Side-chain substitutions in a minibinder against a bacterial thioredoxin-like protein

The target is a bacterial thioredoxin-like fold domain-containing protein, or possibly one domain of it: MKSVKVFGPGCKRCETTEKMVRDAAAKLGIDVAIEKVTDARSIAIAGVMSTPGLAVDGKLVHAGGLPDEARLEKWLTA

The starting design is a helical minibinder of 87 residues: PSLEEEFIEIYRRIATRFVRKLGKKKGWSEKLTERYINILVKGEAKTVKRFELTDLEEVKKSIEEFFEEFDESGTLEEFLEYLAENQ

Predicted structure:
């Protein structure tokens, strides 16, 4: 089961990213645990300077704009 | 200018707008305001080097939304303070 964190202060693109993660996981037939991280301290500590930020299994893989779907699938299967 | 340089210029412009607005509201010196802007830009430059760039227009909108949400929630100062502490 993959652990995914979506970083952002409650933004629309953060919600879209969460949906993209769920959709990609469903397509791939894998289970994911998704956590939304919205607090200023956690976002700053993660080094996310623009959102959405995306971490998979504790590693930040994306920050800034909606992730590309093909890249997202690669991160989820790595 | 390179794609990376265009990205950073866009980020600096947007960040400057929001941080200066906040600094005026909070009564910050121009020096403190600039320090926060530079911390943000330096961190974003590291992000750009680390991650592949995507659609510049989409990223611009994402940056605007990011700062808008922190500004609207009243947590931008807190975010900047934590960034400065974790340098």
């Amino acid at each position: 089961m993959k652990s995914v964190k979506v970083f952002g202060p409650g933004c629309k693109r953060c919600e879209t990213t969460e949906k993209m993660v769920r959709d990609a996981a469903a397509k791939l037939g894998i289970d994911v645990a998704i956590e939304k991280v919205t607090d200023a301290r956690s976002i700053a500590i993660a080094g996310v300077m623009s959102t959405p930020g995306l971490a998979v299994d504790g590693k930040l893989v994306h920050a800034g704009g909606l992730p590309d779907e093909a890249r997202l699938e690669k991160w989820l299967t790595a | 200018p390179s794609l990376e340089e265009e990205f950073i210029e866009i980020y600096r412009r947007i960040a400057t707008r929001f941080v200066r607005k906040l600094g005026k509201k909070k009564g910050w010196s121009e020096k403190l305001t600039e320090r926060y802007i530079n911390i943000l830009v330096k961190g974003e430059a590291k992000t750009v080097k680390r991650f592949e760039l995507t659609d510049l227009e989409e990223v611009k909108k994402s940056i605007e939304e990011f700062f808008e949400e922190f500004d609207e929630s009243g947590t931008l100062e807190e975010f900047l303070e934590y960034l400065a502490e974790n340098q």

The binder's helix 3 lies across the target's Pro9 to Arg13 segment and the loop bearing Met49, Ser50 and Thr51. Helix 4 meets the target helix around Ala40 and Ala44, helix 2 reaches the target strand from Leu60 to Ala63, and Tyr11 of helix 1 hydrogen-bonds to the backbone of target Met49.

All structures and binding outcomes here are computed predictions, not measurements. Each trial makes substitutions in the best binder so far, called the reference.

Trial 1. Glutamate 44 in helix 2 changes to isoleucine, and leucine 83 in helix 4 to phenylalanine. With both present, the predicted hold on the target stays about the same, and the starting design remains the reference. Ile44 rests against target Met49 as the glutamate does, while Phe83 keeps Met49 and exchanges target Ala44 for Gly47. The substitutions appear to rearrange the packing around the methionine without improving it.

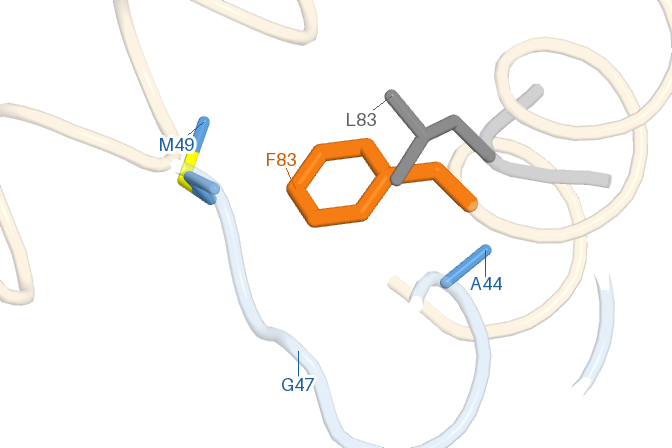
Leucine 83 to phenylalanine, with the old side chain in gray, the new one in orange, and target Ala44, Gly47 and Met49 in blue. Only one of the repeated predictions is pictured each time, with dashes for its possible hydrogen bonds; the text counts only contacts that most of the models share.

Trial 2. Threonine 54, in a loop, changes to phenylalanine, and phenylalanine 79 in helix 4 to asparagine. Our calculations indicate that the pair strongly disfavors complex formation, and it is discarded. The variant cannot be placed reliably on the target. In the reference, Thr54 only grazes target Arg71, whereas Phe79 covers target Ala40, Ile43 and Ala44. A small polar amide probably suits that nonpolar patch poorly, although either substitution could be responsible.

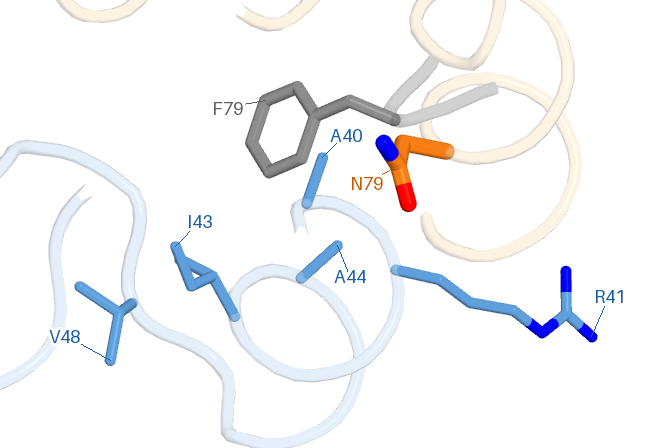
Phenylalanine 79 to asparagine, with target Ala40, Arg41, Ile43, Ala44 and Val48.

Trial 3. In helix 3, lysine 61 changes to histidine and glutamate 65 to lysine. The effect on predicted binding is strongly negative, so the reference stands. No dependable arrangement of the complex emerges, leaving only the old contacts to interpret. Lys61 lies against target Arg13, while Glu65 forms a salt bridge with that arginine and a hydrogen bond to the backbone of target Lys12. Reversing the charge at 65 plausibly turns attraction to this basic patch into repulsion.

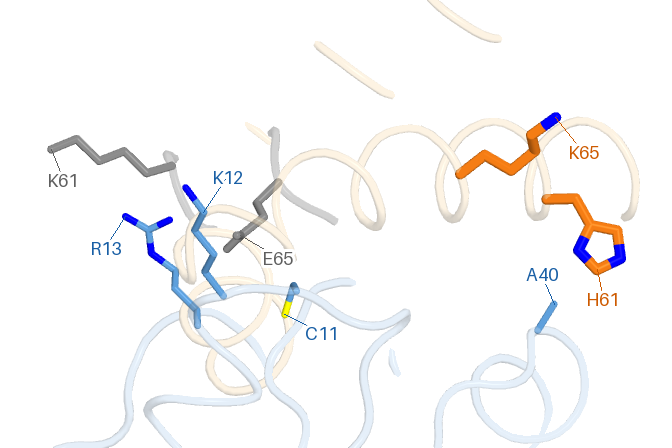
Glutamate 65 to lysine and lysine 61 to histidine, laid onto the earlier design's pose, with target Cys11, Lys12, Arg13 and Ala40.

Trial 4. Isoleucine 63 in helix 3 and tyrosine 82 in helix 4 both change to threonine. Provided both are present, the binder's hold is predicted to tighten, and this variant becomes the reference. Tyr82 contacts target Ala40 and Arg41, whereas the shorter Thr82 sits against Arg41, Ala44 and Ile45. Position 63 only brushes target Ser50 in either form. Elsewhere, binder Glu58 gains a hydrogen bond to the backbone of target Leu66, so the benefit may partly reflect a resettling of the interface.

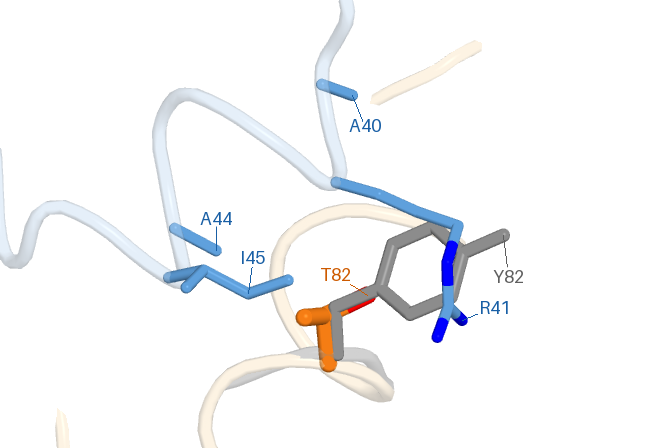
Tyrosine 82 to threonine, with target Ala40, Arg41, Ala44 and Ile45.

Trial 5. Glutamate 58 in helix 3 changes to asparagine. The calculations indicate that this disfavors complex formation, and the glutamate is kept. Asn58 preserves the contact with target Gly65 and the hydrogen bond to the Leu66 backbone, but offers target Arg13 a neutral hydrogen bond in place of a salt bridge. Binder Glu65 also loses its bond to the target's Lys12 backbone. This single substitution suggests that the charge or reach of Glu58 matters.

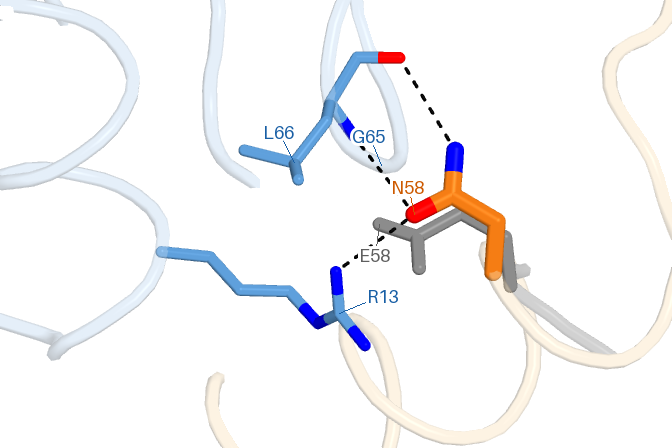
Glutamate 58 to asparagine, with target Arg13, Gly65 and Leu66.

Trial 6. Phenylalanine 51 in helix 2 changes to aspartate, and leucine 83 to phenylalanine. The effect on computed binding is negative, and neither is retained. Phe51 spreads over the target strand from Leu60 to Ala63, and Asp51 abandons it for a salt bridge with target Arg71. Phe83 keeps the leucine's partners and is tolerated in trial 1, so losing the ring at 51 is the likelier cause, even though binder Val48 takes over part of the strand.

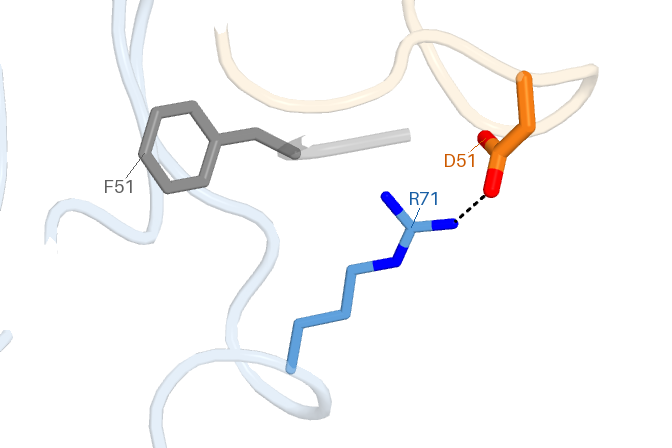
Phenylalanine 51 to aspartate, with target Arg71 and the old binder laid onto the new pose.

Trial 7. Threonine 47 in helix 2 changes to serine, and phenylalanine 79 to tyrosine. With these in place, the modelled hold tightens, and both enter the reference. Ser47 gives up the threonine's contact with target Ala63. Tyr79 keeps a ring on target Ile43 and Ala44 and adds a hydrogen bond to the Val48 backbone. A hydroxyl that satisfies a backbone group while preserving most of the packing is a plausible source of the gain, though it is not tested alone.

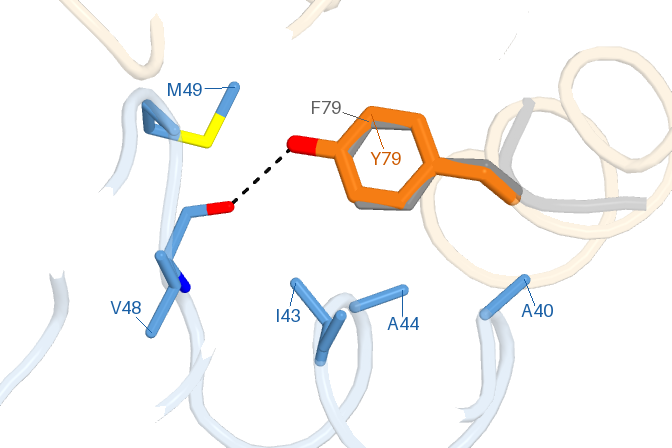
Phenylalanine 79 to tyrosine, with target Ala40, Ile43, Ala44, Val48 and Met49.

Trial 8. In helix 3, glutamate 65 changes to histidine and glutamate 69 to leucine. Our calculations show complex formation to be less favored, and the reference is unchanged. Leu69 touches target Pro9 and Cys11 as the glutamate does. His65, however, scarcely reaches the target, losing the Arg13 salt bridge and the hydrogen bonds to the Lys12 and Arg13 backbone. The loss probably lies here, since a carboxylate can both pair with arginine and accept bonds from backbone amides.

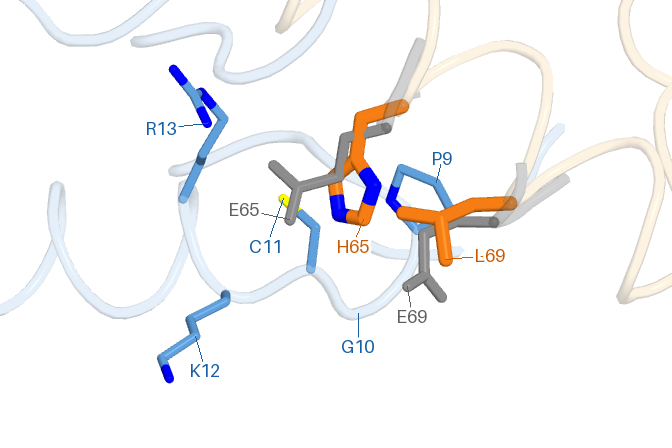
Glutamate 65 to histidine and glutamate 69 to leucine, with target Pro9 through Arg13.

Trial 9. Arginine 50 in helix 2 changes to tyrosine, and in helix 3 glutamate 69 changes to serine and phenylalanine 70 to isoleucine. The effect on predicted binding is roughly neutral, and none is carried forward. Tyr50 keeps the hydrogen bond to the target's Leu60 backbone and settles on Leu60, Val61 and His62, just as binder Phe51 loses them. The smaller Ser69 and Ile70 retain only target Pro9 and Ala40, respectively. Gains and losses may cancel.

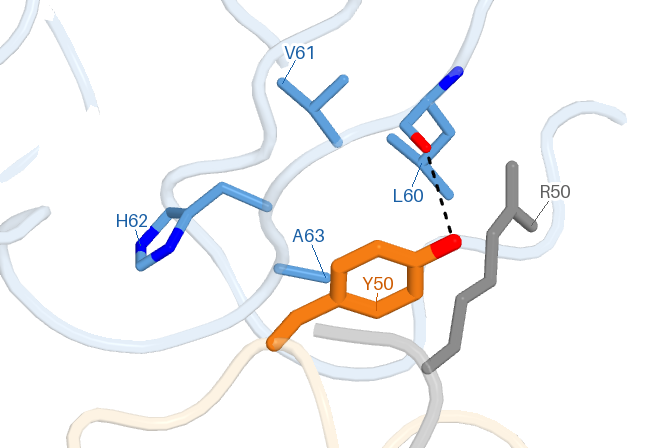
Arginine 50 to tyrosine, with target Leu60 through Ala63 and the old binder laid onto the new pose.

Trial 10. Glutamate 65 changes to tyrosine, its helix 3 neighbor phenylalanine 66 to leucine, and threonine 82 to phenylalanine. When all three are present, the hold is predicted to loosen greatly, and the variant is dropped. Tyr65 leans on target Arg13 without the salt bridge or backbone bonds. Phe66 lies against target Pro9, Met49, Ser50 and Thr51, whereas Leu66 only skims the latter three. Phe82 loses target Ala44. Weakening two adjacent central contacts probably accounts for much of the decline.

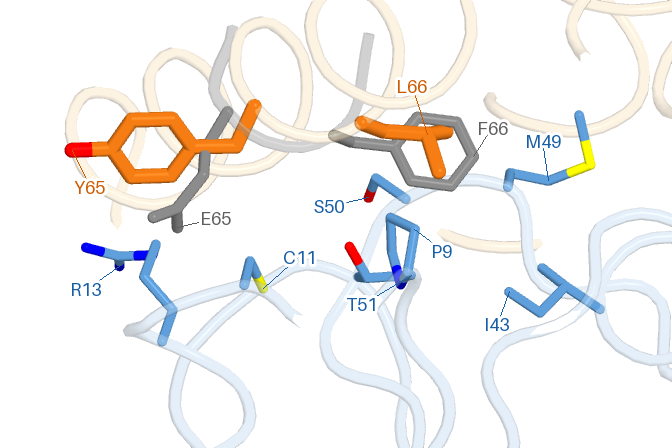
Phenylalanine 66 to leucine and glutamate 65 to tyrosine, with target residues including Pro9, Arg13, Met49, Ser50 and Thr51.

Trial 11. Phenylalanine 66 changes to tyrosine, and threonine 75 in helix 4 to isoleucine. The calculations indicate that these strongly disfavor the complex, and neither is kept. Tyr66 adds a hydrogen bond to the backbone of target Met49, and Ile75 gains packing against target Pro9 and Ala40, so the new contacts do not explain the result. However, position 66 loses Pro9, and binder Glu65 loses its packing against target Cys11 and Lys12 and its bond to the Arg13 backbone. Added bulk may displace helix 3.

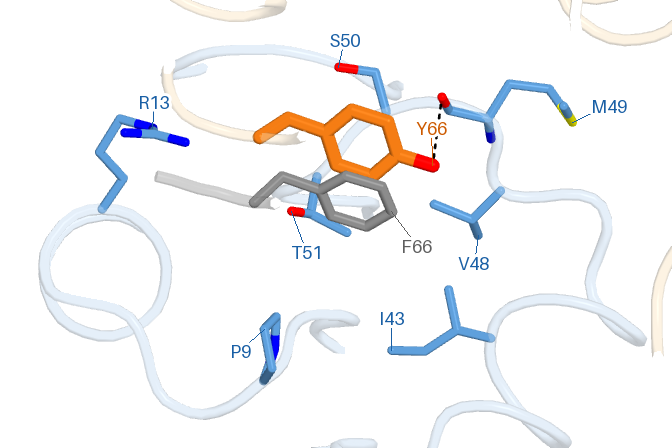
Phenylalanine 66 to tyrosine, with target residues including Pro9, Val48, Met49, Ser50 and Thr51.

Trial 12. Lysine 61 changes to glycine. The effect on modelled binding is positive, and Gly61 joins the reference. The lysine by now makes only marginal contact with target Arg13, whereas the glycine backbone hydrogen-bonds to it. Binder Ser62 gains packing against Arg13 as Glu58 loses it, and Phe66 reaches target Val48. Although glycine usually destabilizes helices, removing a long, positive side chain may let the arginine approach more closely.

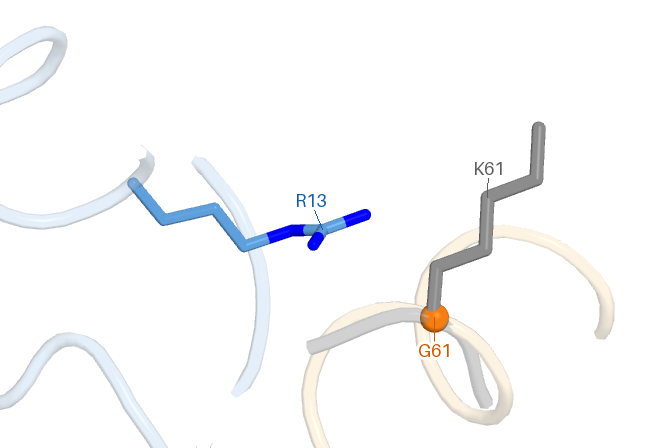
Lysine 61 to glycine, with target Arg13.

Trial 13. Phenylalanine 51 changes to leucine, and leucine 83 to tryptophan. With this pair, the expected hold loosens greatly, and the reference stands. Leu51 leaves most of the target strand, making only glancing contact with Ala63 and Gly64. Trp83 keeps target Ala44 and Met49 and adds Gly47. Together with trial 6, this suggests that the strand needs a broad aromatic face, although a penalty from the bulky tryptophan cannot be excluded.

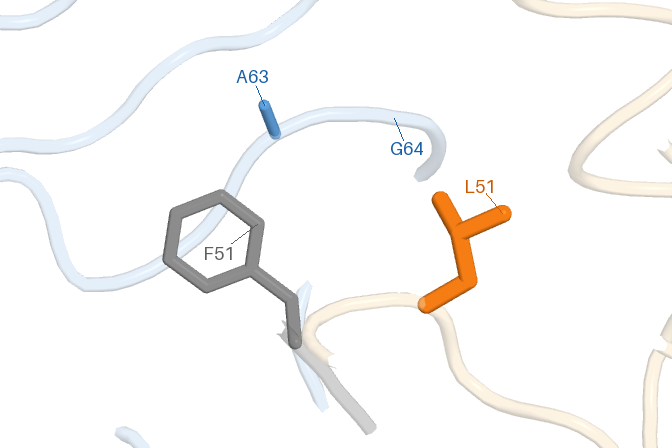
Phenylalanine 51 to leucine, with target Ala63 and Gly64 and the old binder laid onto the new pose.

Trial 14. Isoleucine 10 in helix 1 changes to methionine, glutamate 44 to phenylalanine, and serine 73 in helix 3 to lysine. Our calculations indicate that the set favors complex formation, and all three are adopted. Phe44 rests on target Met49, which Glu44 hardly touches in the reference, and aromatic rings generally pair well with methionine. Met10 makes no lasting target contact, and Lys73 only grazes target Pro9 and Gly10. Binder Thr63 also gains hydrogen bonds to target Ser50, so the improvement may have several sources.

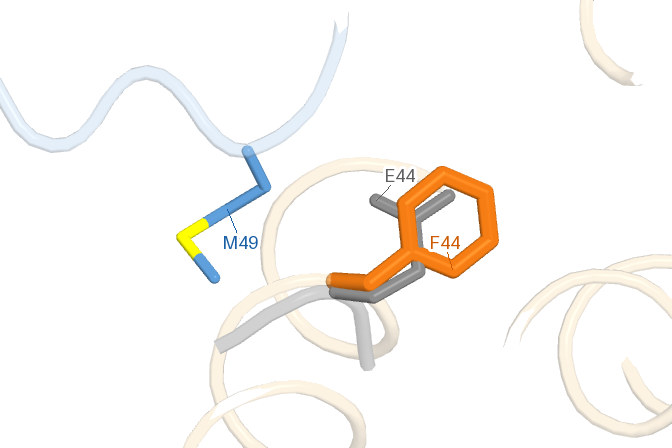
Glutamate 44 to phenylalanine, with target Met49.

Trial 15. Isoleucine 39 in helix 2 changes to threonine, and threonine 82 to phenylalanine. The effect on predicted binding is about neutral, and the reference is retained. Position 39 loses a marginal contact with target Met49. Thr82 hydrogen-bonds to target Arg41 and contacts Ala44 and Ile45 as well, whereas Phe82 simply lies against Arg41. Position 82 thus appears tolerant, which supports attributing the decline in trial 10 mainly to positions 65 and 66.

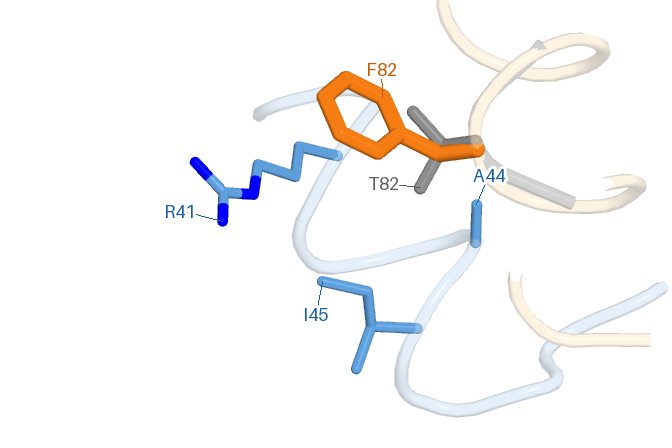
Threonine 82 to phenylalanine, with target Arg41, Ala44 and Ile45.

Trial 16. Phenylalanine 44 changes to glutamate and threonine 63 to isoleucine, restoring the starting residues. Provided both are restored, the predicted hold loosens, so Phe44 and Thr63 stay. Glu44 largely withdraws from target Met49, and Ile63, which has no hydroxyl, loses the hydrogen bonds to target Ser50. A salt bridge gained between binder Glu52 and target Arg71 evidently does not compensate, but the two reversions cannot be weighed separately.

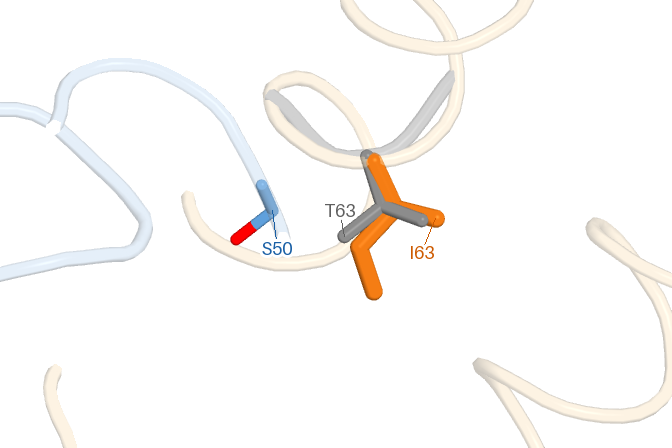
Threonine 63 to isoleucine, with target Ser50.

The best design is that of trial 14, which is predicted to bind far better than the starting design, with a confidently modelled interface. It carries Met10, Phe44, Ser47, Gly61, Thr63, Lys73, Tyr79 and Thr82: PSLEEEFIEMYRRIATRFVRKLGKKKGWSEKLTERYINILVKGFAKSVKRFELTDLEEVKGSTEEFFEEFDEKGTLEEYLETLAENQ

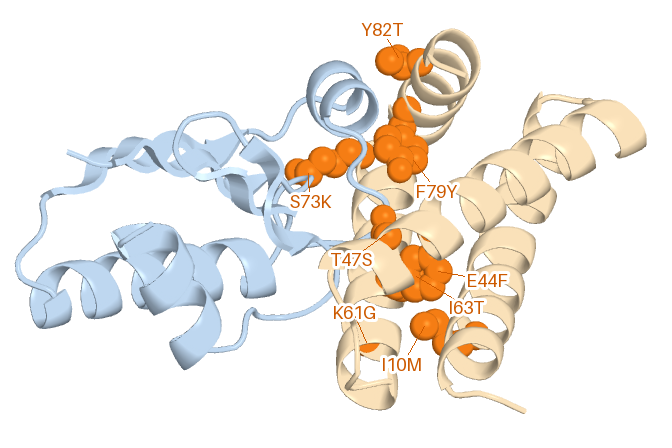
The final complex, with the target in pale blue, the binder in pale orange, and side chains that differ from the start as orange spheres.

The predictions favor a binder that meets the target's Lys12 and Arg13 with negative charge and leaves the arginine room, through glutamates at 58 and 65 and glycine at 61. They also favor aromatic rings on the surrounding surfaces: Phe51 on the target strand, Phe66 against the target's Met49 loop, and Tyr79 on target Ile43 and Ala44, with a hydrogen bond to the Val48 backbone. Binder Phe44 and Thr63 are jointly favored, offering a nonpolar face to target Met49 and a hydroxyl to Ser50. Binder positions 50, 69, 70 and 82 appear more permissive.

The predictions disfavor designs that remove the charge at 58 or 65, lose the ring at 51 or 79, or replace Phe66 with either leucine or tyrosine. Only the preferences at 58 and 61 rest on single substitutions, and the others are inferred from combinations. Across these trials, a new contact seldom improves predicted binding when it comes at the expense of these charged and aromatic anchors.